Tracing a minibinder across the surface of a FliG domain protein

A lone tyrosine stands among methionines, isoleucines and charged residues at a mostly helical site on the target, a flagellar motor switch protein FliG C-terminal domain-containing protein from a Halobacteriovoraceae bacterium. An 86-residue minibinder was mutated against it, and each variant was compared with the parent sequence, the best design up to that point. All structures and binding outcomes were computed, and none was measured.

Target sequence: MSNESNQNNIFINGRQQIIEMLQYMEEGEKQKLLNNIKLRNASMAKELSEQSFSFKNLFSLSRKSLERIFSKVNPAIIGLALYPLDPKLQRKALMSLDRGLAEEAFHIMKQNLSHKKQETQRAQEKIVQIAIQLSKQNHVSL

Starting binder sequence: MPDEDAELVFILVLTSDDGKHVVIRVYKDPKTGELVIPPPESDADSATEVPLSPDLELVDVIDVITSNGSPRTVSLYVPRLLRRRR

The predicted pose of the binder on its target:
């Protein structure tokens, strides 16, 4: 009968589809949608925000939140994570650090890291996980 | 399927360029408060039903581009608030 149509839909998990949609939305529209959900269920909005959080989303956070996240990260990891970003985002991140830590991160970031894509990606993933953990502890809002 | 006790929180309708819809219903488990999200509704035998009901309100429409470059429209529906006894 229609077994093949059911198979075409089996891999699509509704939660995962919402999370993927949120990851690719423009930041303003993502926040508008999450705010609408938050009005109905704040814990649900928080969970969706955490599960859809990506490294580029860091740069939409308040300066205080970004500073709090980076204060938990080794400057070398920050430098690795910032390497592939455009200079405007690099400067925004470095301005959220104490000057000594910013100098350490900057020196790592300015090295030739073109051969270390896996390490830069892992550094970004680590920072994302730290941000999510701080959100679970209610220390930041994502 | 969610329990009959589960509270509908919102519905998302994902509409592709070709007019096909995927309907995602999001519920809250009344015991845990956690999300209960059934598999998306899609029926190859017929077009997926868009939730047009007097009990639902369309509150947002958002255009998105998926990672493979395909445009989609996301429509957010919520239950109308009927909590007041008047």

The first variant changed binder Tyr27 to Glu in strand 2 and was a poorer predicted binder. The mutation exchanged an aromatic ring for a negative charge, but neither this variant nor the starting design could be placed reliably on the target, so the comparison was uncertain and had no structural explanation. The parent sequence stayed.

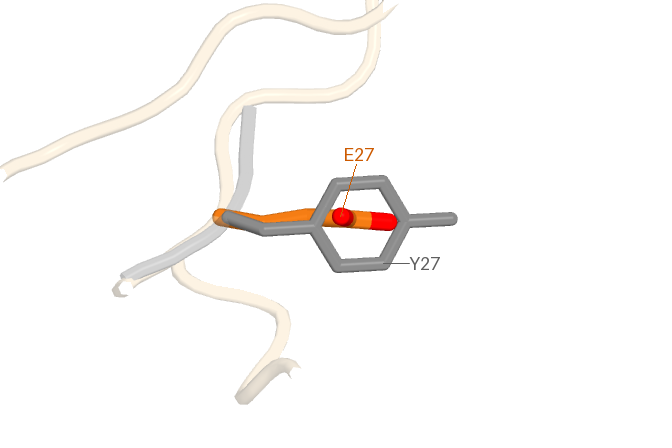
Binder Tyr27 to Glu, with the old binder overlaid on the new pose, the old side chain gray and the new one orange; target residues, blue in these close-ups, are too distant to appear. Only one of the repeated predictions is pictured each time, with dashes for its possible hydrogen bonds; the text goes by what most predictions agree on, which may be fewer bonds.

Changing binder Val64 to Tyr, in strand 4, was predicted to be advantageous. The binder now had a credible pose, with the tyrosine against target Met21 and Met25. Flexible methionine side chains fit well around aromatic rings, so tyrosine probably supplied an anchor that the short valine could not. This became the parent sequence.

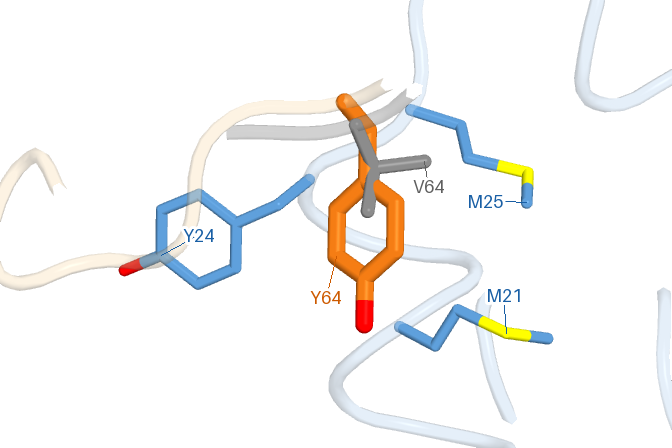
Binder Val64 to Tyr near target Met21, Tyr24 and Met25, with the old binder overlaid on the new pose.

With binder Ile24 changed to Thr in strand 2, the modelled interaction got weaker. Isoleucine had rested against target Gln17 and Ile18, whereas threonine only grazed these and Gly14. Binder Phe10 picked up contact with target Ile18, but the smaller, more polar residue probably left this patch poorly covered. Ile24 was kept.

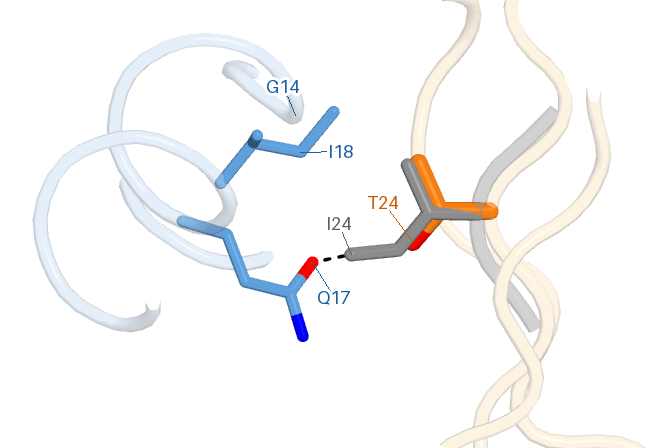
Binder Ile24 to Thr beside target Gly14, Gln17 and Ile18.

Binder Leu81 to Met, in a loop, was predicted to be tolerated. Leucine had only brushed target Arg40, and methionine made no persistent contact, so little appeared to be at stake. The mutation was not carried forward.

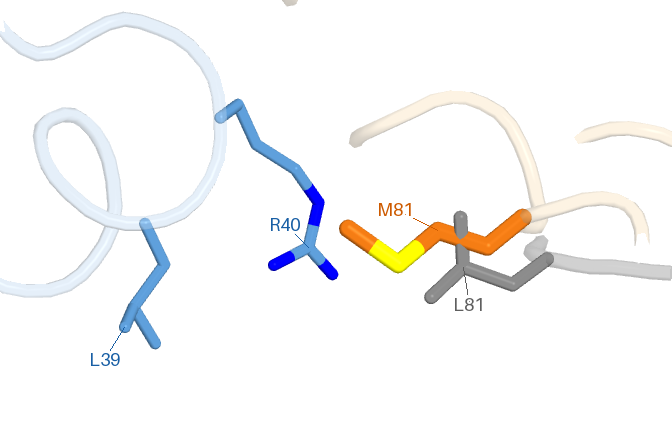
Binder Leu81 to Met near target Leu39 and Arg40.

The mutation of binder Lys28 to Arg, in strand 2, was expected to reduce affinity. Both side chains are positively charged and both made only glancing contact with target Asn41, leaving the loss unexplained. Lysine stayed.

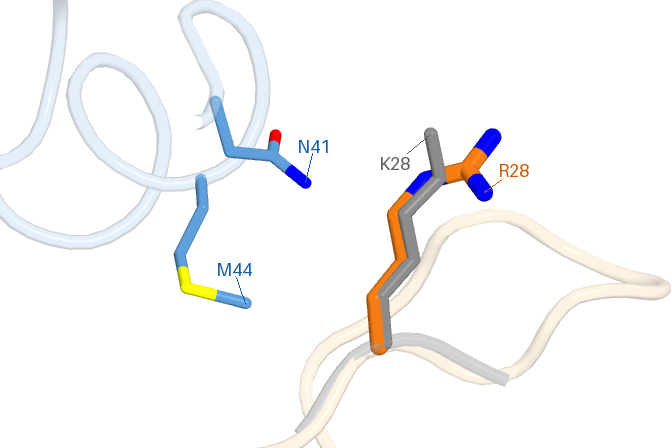
Binder Lys28 to Arg near target Asn41 and Met44, with the old binder overlaid on the new pose.

Replacing binder Ile65 with Leu in strand 4 gave a poorer predicted binder. Either residue just reached target Tyr24, so the contacts offered no reason. Isoleucine generally favors strands more than leucine does, which may have mattered next to binder Tyr64. The parent sequence was unchanged.

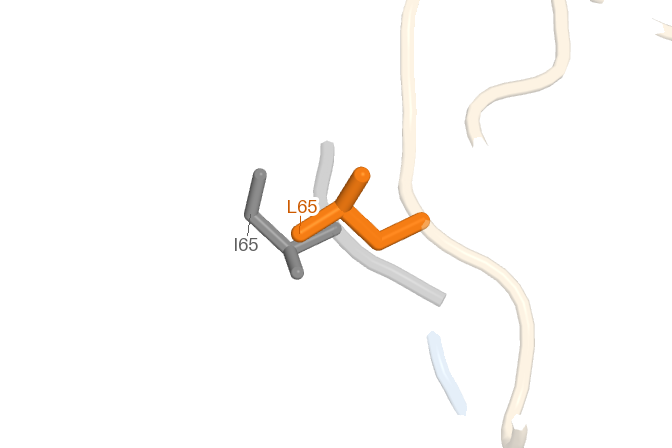
Binder Ile65 to Leu, with no target residue near enough to be drawn.

The next variant combined binder Val9 to Leu in strand 1 with Leu35 to Val in strand 3, and was more likely to bind, by the model. Position 9 moved from target Arg40 and Met44 to Asn41, while position 35 kept its contact with target Met44. Binder Leu14 also came to lie against target Met21. The nonpolar surfaces may have settled into a closer fit, though neither mutation could be credited alone. Both were carried forward.

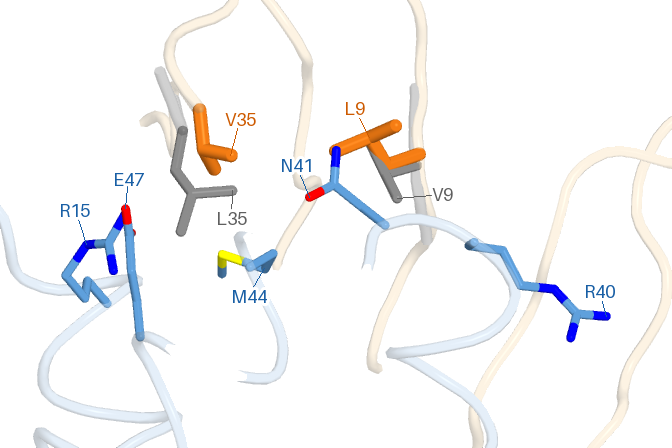
Binder Leu35 to Val and Val9 to Leu, with target Arg15, Arg40, Asn41, Met44 and Glu47.

When binder Thr66 was changed to Asp in strand 4, the modelled interaction got stronger. Threonine had made no lasting contact and aspartate only skimmed target Tyr24, but neighboring binder Ser67 gained a hydrogen bond to target Glu20. Aspartate often shapes turns, so it may have helped indirectly by positioning the adjoining loop. Asp66 joined the parent sequence.

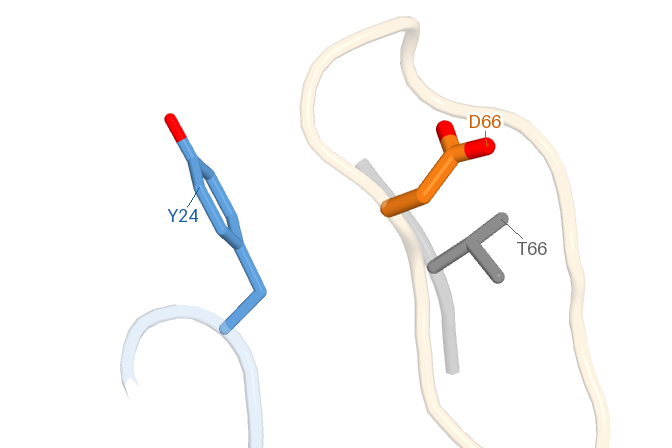
Binder Thr66 to Asp beside target Tyr24.

Binder Leu9 to Phe and Leu12 to Ala in strand 1, Ile62 to Asp in strand 4, and Asn68 to Ile in a loop were together predicted to be severely damaging. No reliable pose remained. In the parent sequence, the Leu9 backbone had hydrogen-bonded to target Arg40, Leu12 had covered target Ile18, and Ile62 had lain against target Met25, Glu29 and Leu33; Asn68 had no stable contact. Shrinking Leu12 and placing an acid near target Glu29 were both plausible causes, but could not be separated from the other mutations. All were discarded.

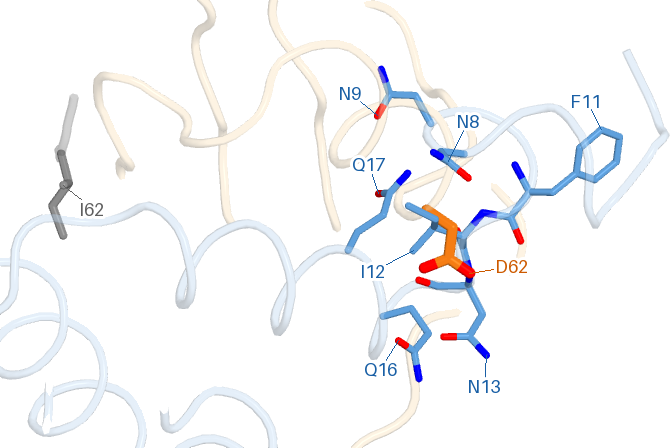
Binder Ile62 to Asp, with the variant overlaid on the earlier pose and target Asn8, Asn9, Phe11, Ile12, Asn13, Gln16 and Gln17 drawn.

Changing binder Val22 to Met in strand 2 left predicted affinity about the same. The longer methionine turned a light touch on target Gln17 into fuller packing, while binder Pro40 lost contact with target Asn13. The two effects may have offset each other, and valine was retained.

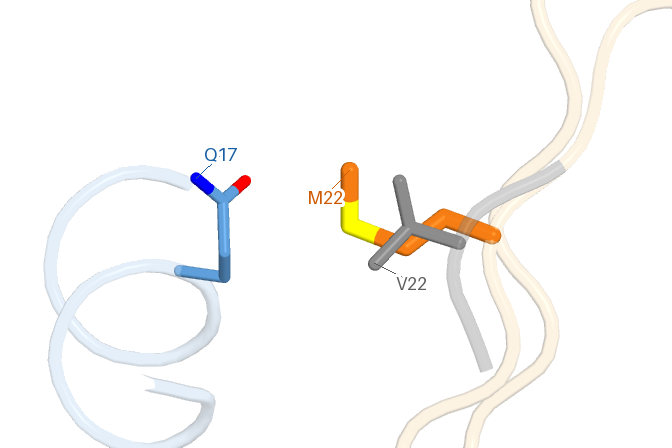
Binder Val22 to Met beside target Gln17.

In the loop after strand 4, binder Ser67 to Gly was predicted to be tolerated. Glycine gave up the hydrogen bond to target Glu20 and most of the contact with target Tyr24. That bond therefore seemed dispensable, and was unlikely to be the whole reason for the earlier gain with Asp66. Serine stayed in the parent sequence.

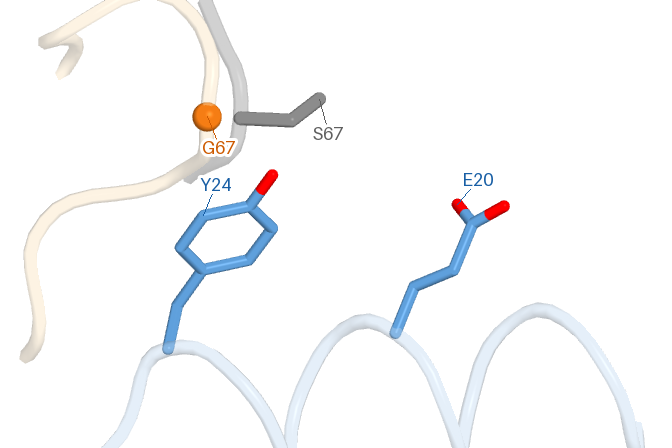
Binder Ser67 to Gly near target Glu20 and Tyr24.

Pairing binder Leu9 to Gln in strand 1 with Ile24 to Leu in strand 2 made binding less likely, by the model. Gln9 traded the backbone hydrogen bond to target Arg40 for a hydrogen bond to Asn41 and packing against Met44. Binder Leu24 met target Gly14, Gln17 and Ile18, just as isoleucine had, but binder Tyr64 lost contact with target Tyr24. A small shift of the whole binder might have been responsible, with neither mutation singled out. The pair was dropped.

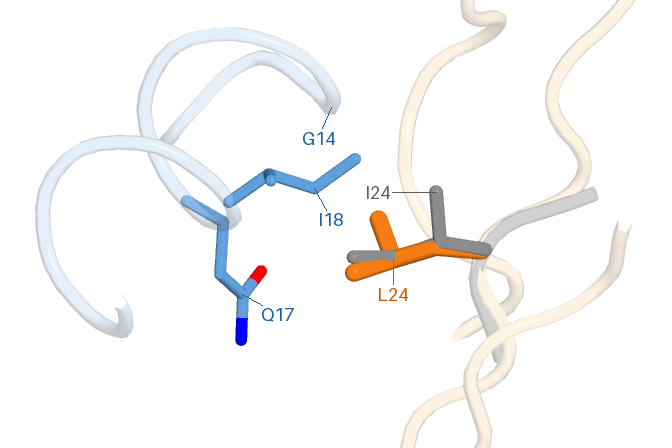
Binder Ile24 to Leu beside target Gly14, Gln17 and Ile18.

Another variant carried binder Leu9 to Thr in strand 1, Ile62 to Ala in strand 4, and the loop mutations Ile37 to Val and Arg83 to Ala. It was expected to enhance affinity. In place of the backbone bond to target Arg40, Thr9 packed against Arg40 and Asn41 and hydrogen-bonded to the latter. The other residues touched less: binder Val37 kept target Gly14 but lost Arg15, Ala62 kept target Glu29 but lost Met25 and Leu33, and Ala83 gave up a faint contact with target Arg40.

Elsewhere, binder Phe10 reached target Asn41, Val59 reached target Asn36, and Val35 formed a backbone hydrogen bond to target Arg15. Binder Ile24 lost contact with target Gln17, and Asp60 lost a hydrogen bond to target Asn36. Smaller side chains may have let the binder seat differently, although no single mutation was isolated. All four entered the parent sequence.

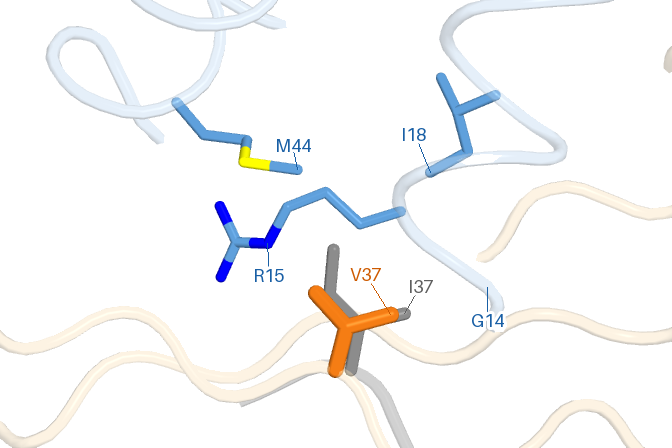
Binder Ile37 to Val, with target Gly14, Arg15, Ile18 and Met44.

Binder Phe10 to Tyr in strand 1, together with Val78 to Leu in strand 5, gave a much poorer predicted binder. Phe10 had nestled against target Ile37, Asn41 and Met44, whereas tyrosine kept only Ile37. Binder Thr9 also lost its contacts with target Arg40 and Asn41, including the hydrogen bond. Position 78 still leaned on target Arg40. The added hydroxyl may have fitted badly and displaced strand 1, but the larger Leu78 could also have pushed the surfaces apart. Neither was kept.

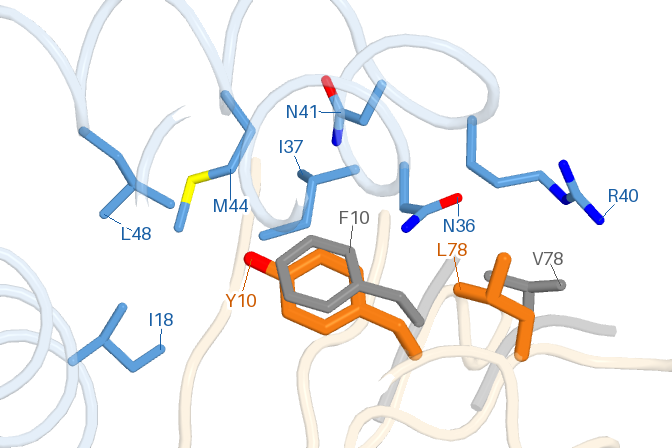
Binder Phe10 to Tyr and Val78 to Leu, with target Ile18, Asn36, Ile37, Arg40, Asn41, Met44 and Leu48.

With binder Phe10 to Leu and Leu12 to Phe in strand 1, plus Ala62 to Val and Tyr64 to Trp in strand 4, the modelled interaction got far weaker. The pose became unreliable. The original residues had spanned the site: Phe10 on target Ile37, Asn41 and Met44, Leu12 on target Ile18, Ala62 on target Glu29, and Tyr64 on target Met21, Tyr24 and Met25. The replacements were all hydrophobic, suggesting that shape mattered as well as chemistry, though the individual effects were unknown. The parent sequence stood.

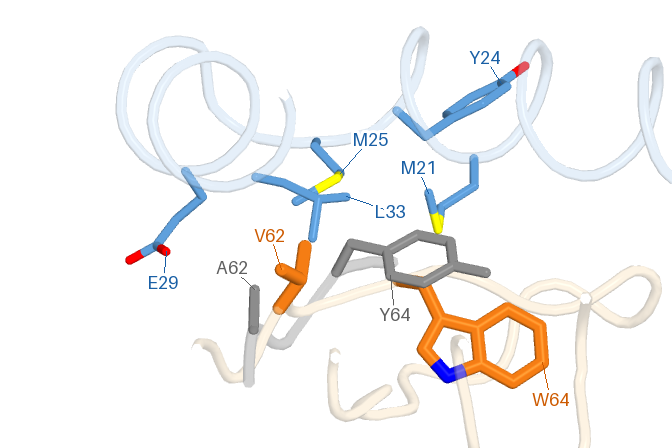
Binder Tyr64 to Trp and Ala62 to Val, with the variant overlaid on the earlier pose and target Met21, Tyr24, Met25, Glu29 and Leu33 drawn.

A variant with binder Tyr27 to Gly in strand 2 and Asp60 to Leu, Tyr64 to Arg and Ile65 to Asn in strand 4 was far less likely to bind, by the model. It had no dependable pose. Tyr27 and Ile65 had only grazed target Asn41 and Tyr24, respectively, while Asp60 had engaged target Lys32 and Leu33. Putting a charge where Tyr64 had covered the target methionines was one likely problem, and glycine and asparagine may have destabilized the strands. The set was rejected.

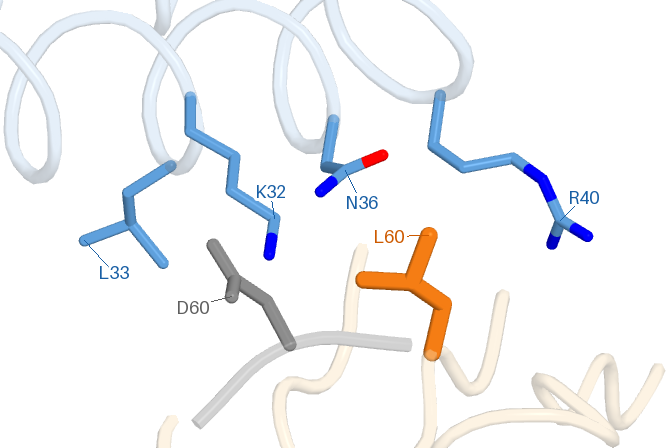
Binder Asp60 to Leu, with the variant overlaid on the earlier pose and target Lys32, Leu33, Asn36 and Arg40 drawn.

On its own, binder Asp60 to Leu was predicted to be tolerated. Aspartate had formed a salt bridge with target Lys32 and a hydrogen bond to the Leu33 backbone, but sat near the like charge of target Glu29. Leucine lost both the bonds and the repulsion while still packing against Lys32 and Leu33, and binder Val74 gained contact with target Leu33. These effects apparently balanced, so this mutation alone did not account for the previous variant's large loss. Asp60 was retained.

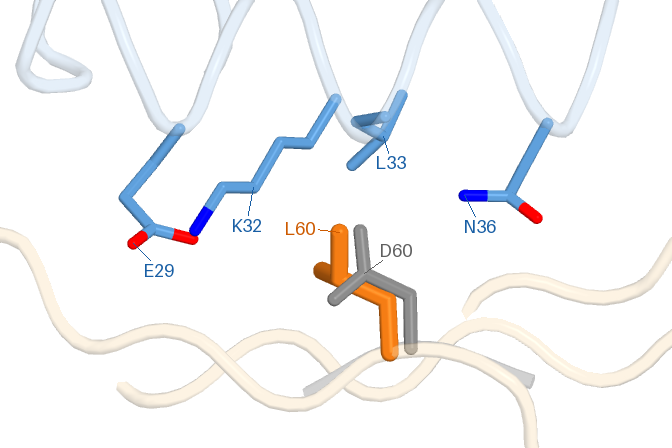
Binder Asp60 to Leu among target Glu29, Lys32, Leu33 and Asn36.

The best design overall carried Val9 to Thr, Leu35 to Val, Ile37 to Val, Ile62 to Ala, Val64 to Tyr, Thr66 to Asp and Arg83 to Ala. It was a far better predicted binder than the start, with a confidently modelled interface.

Final binder sequence: MPDEDAELTFILVLTSDDGKHVVIRVYKDPKTGEVVVPPPESDADSATEVPLSPDLELVDVADYIDSNGSPRTVSLYVPRLLARRR

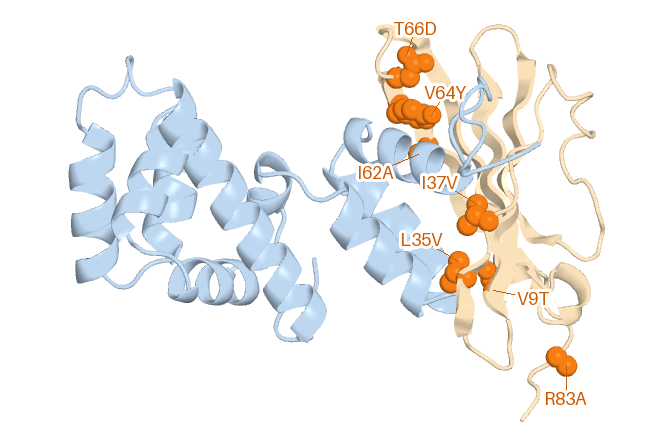
The whole final complex, with the target pale blue, the binder pale orange and side chains that differ from the start as orange spheres.

For this target, the predictions favor a sheet presenting well-fitted hydrophobic side chains to the helices. The clearest single-mutation evidence supports tyrosine at binder position 64, against target Met21, Tyr24 and Met25, and isoleucine at binder position 24, near target Gly14 and Ile18. Binder Phe10 against target Ile37, Asn41 and Met44, and binder Leu12 against target Ile18, also appear worth preserving, although they were changed only in combinations.

Around that core, the favored design has a small hydrogen-bonding threonine at position 9 facing target Asn41, compact residues at 35, 37 and 62, and aspartate at 66. Its strand 5 lays nonpolar side chains along target Met21, Leu33, Ile37 and Arg40. Binder positions 22, 60, 67 and 81 accepted the substitutions tried, even at the cost of a salt bridge or hydrogen bond. The predictions argue against a smaller polar residue at binder position 24 and, less directly, against charge at 62 or 64 and reshaping several core residues at once. They also advise care at binder Lys28 and Ile65, where conservative mutations reduced predicted affinity despite little contact with the target.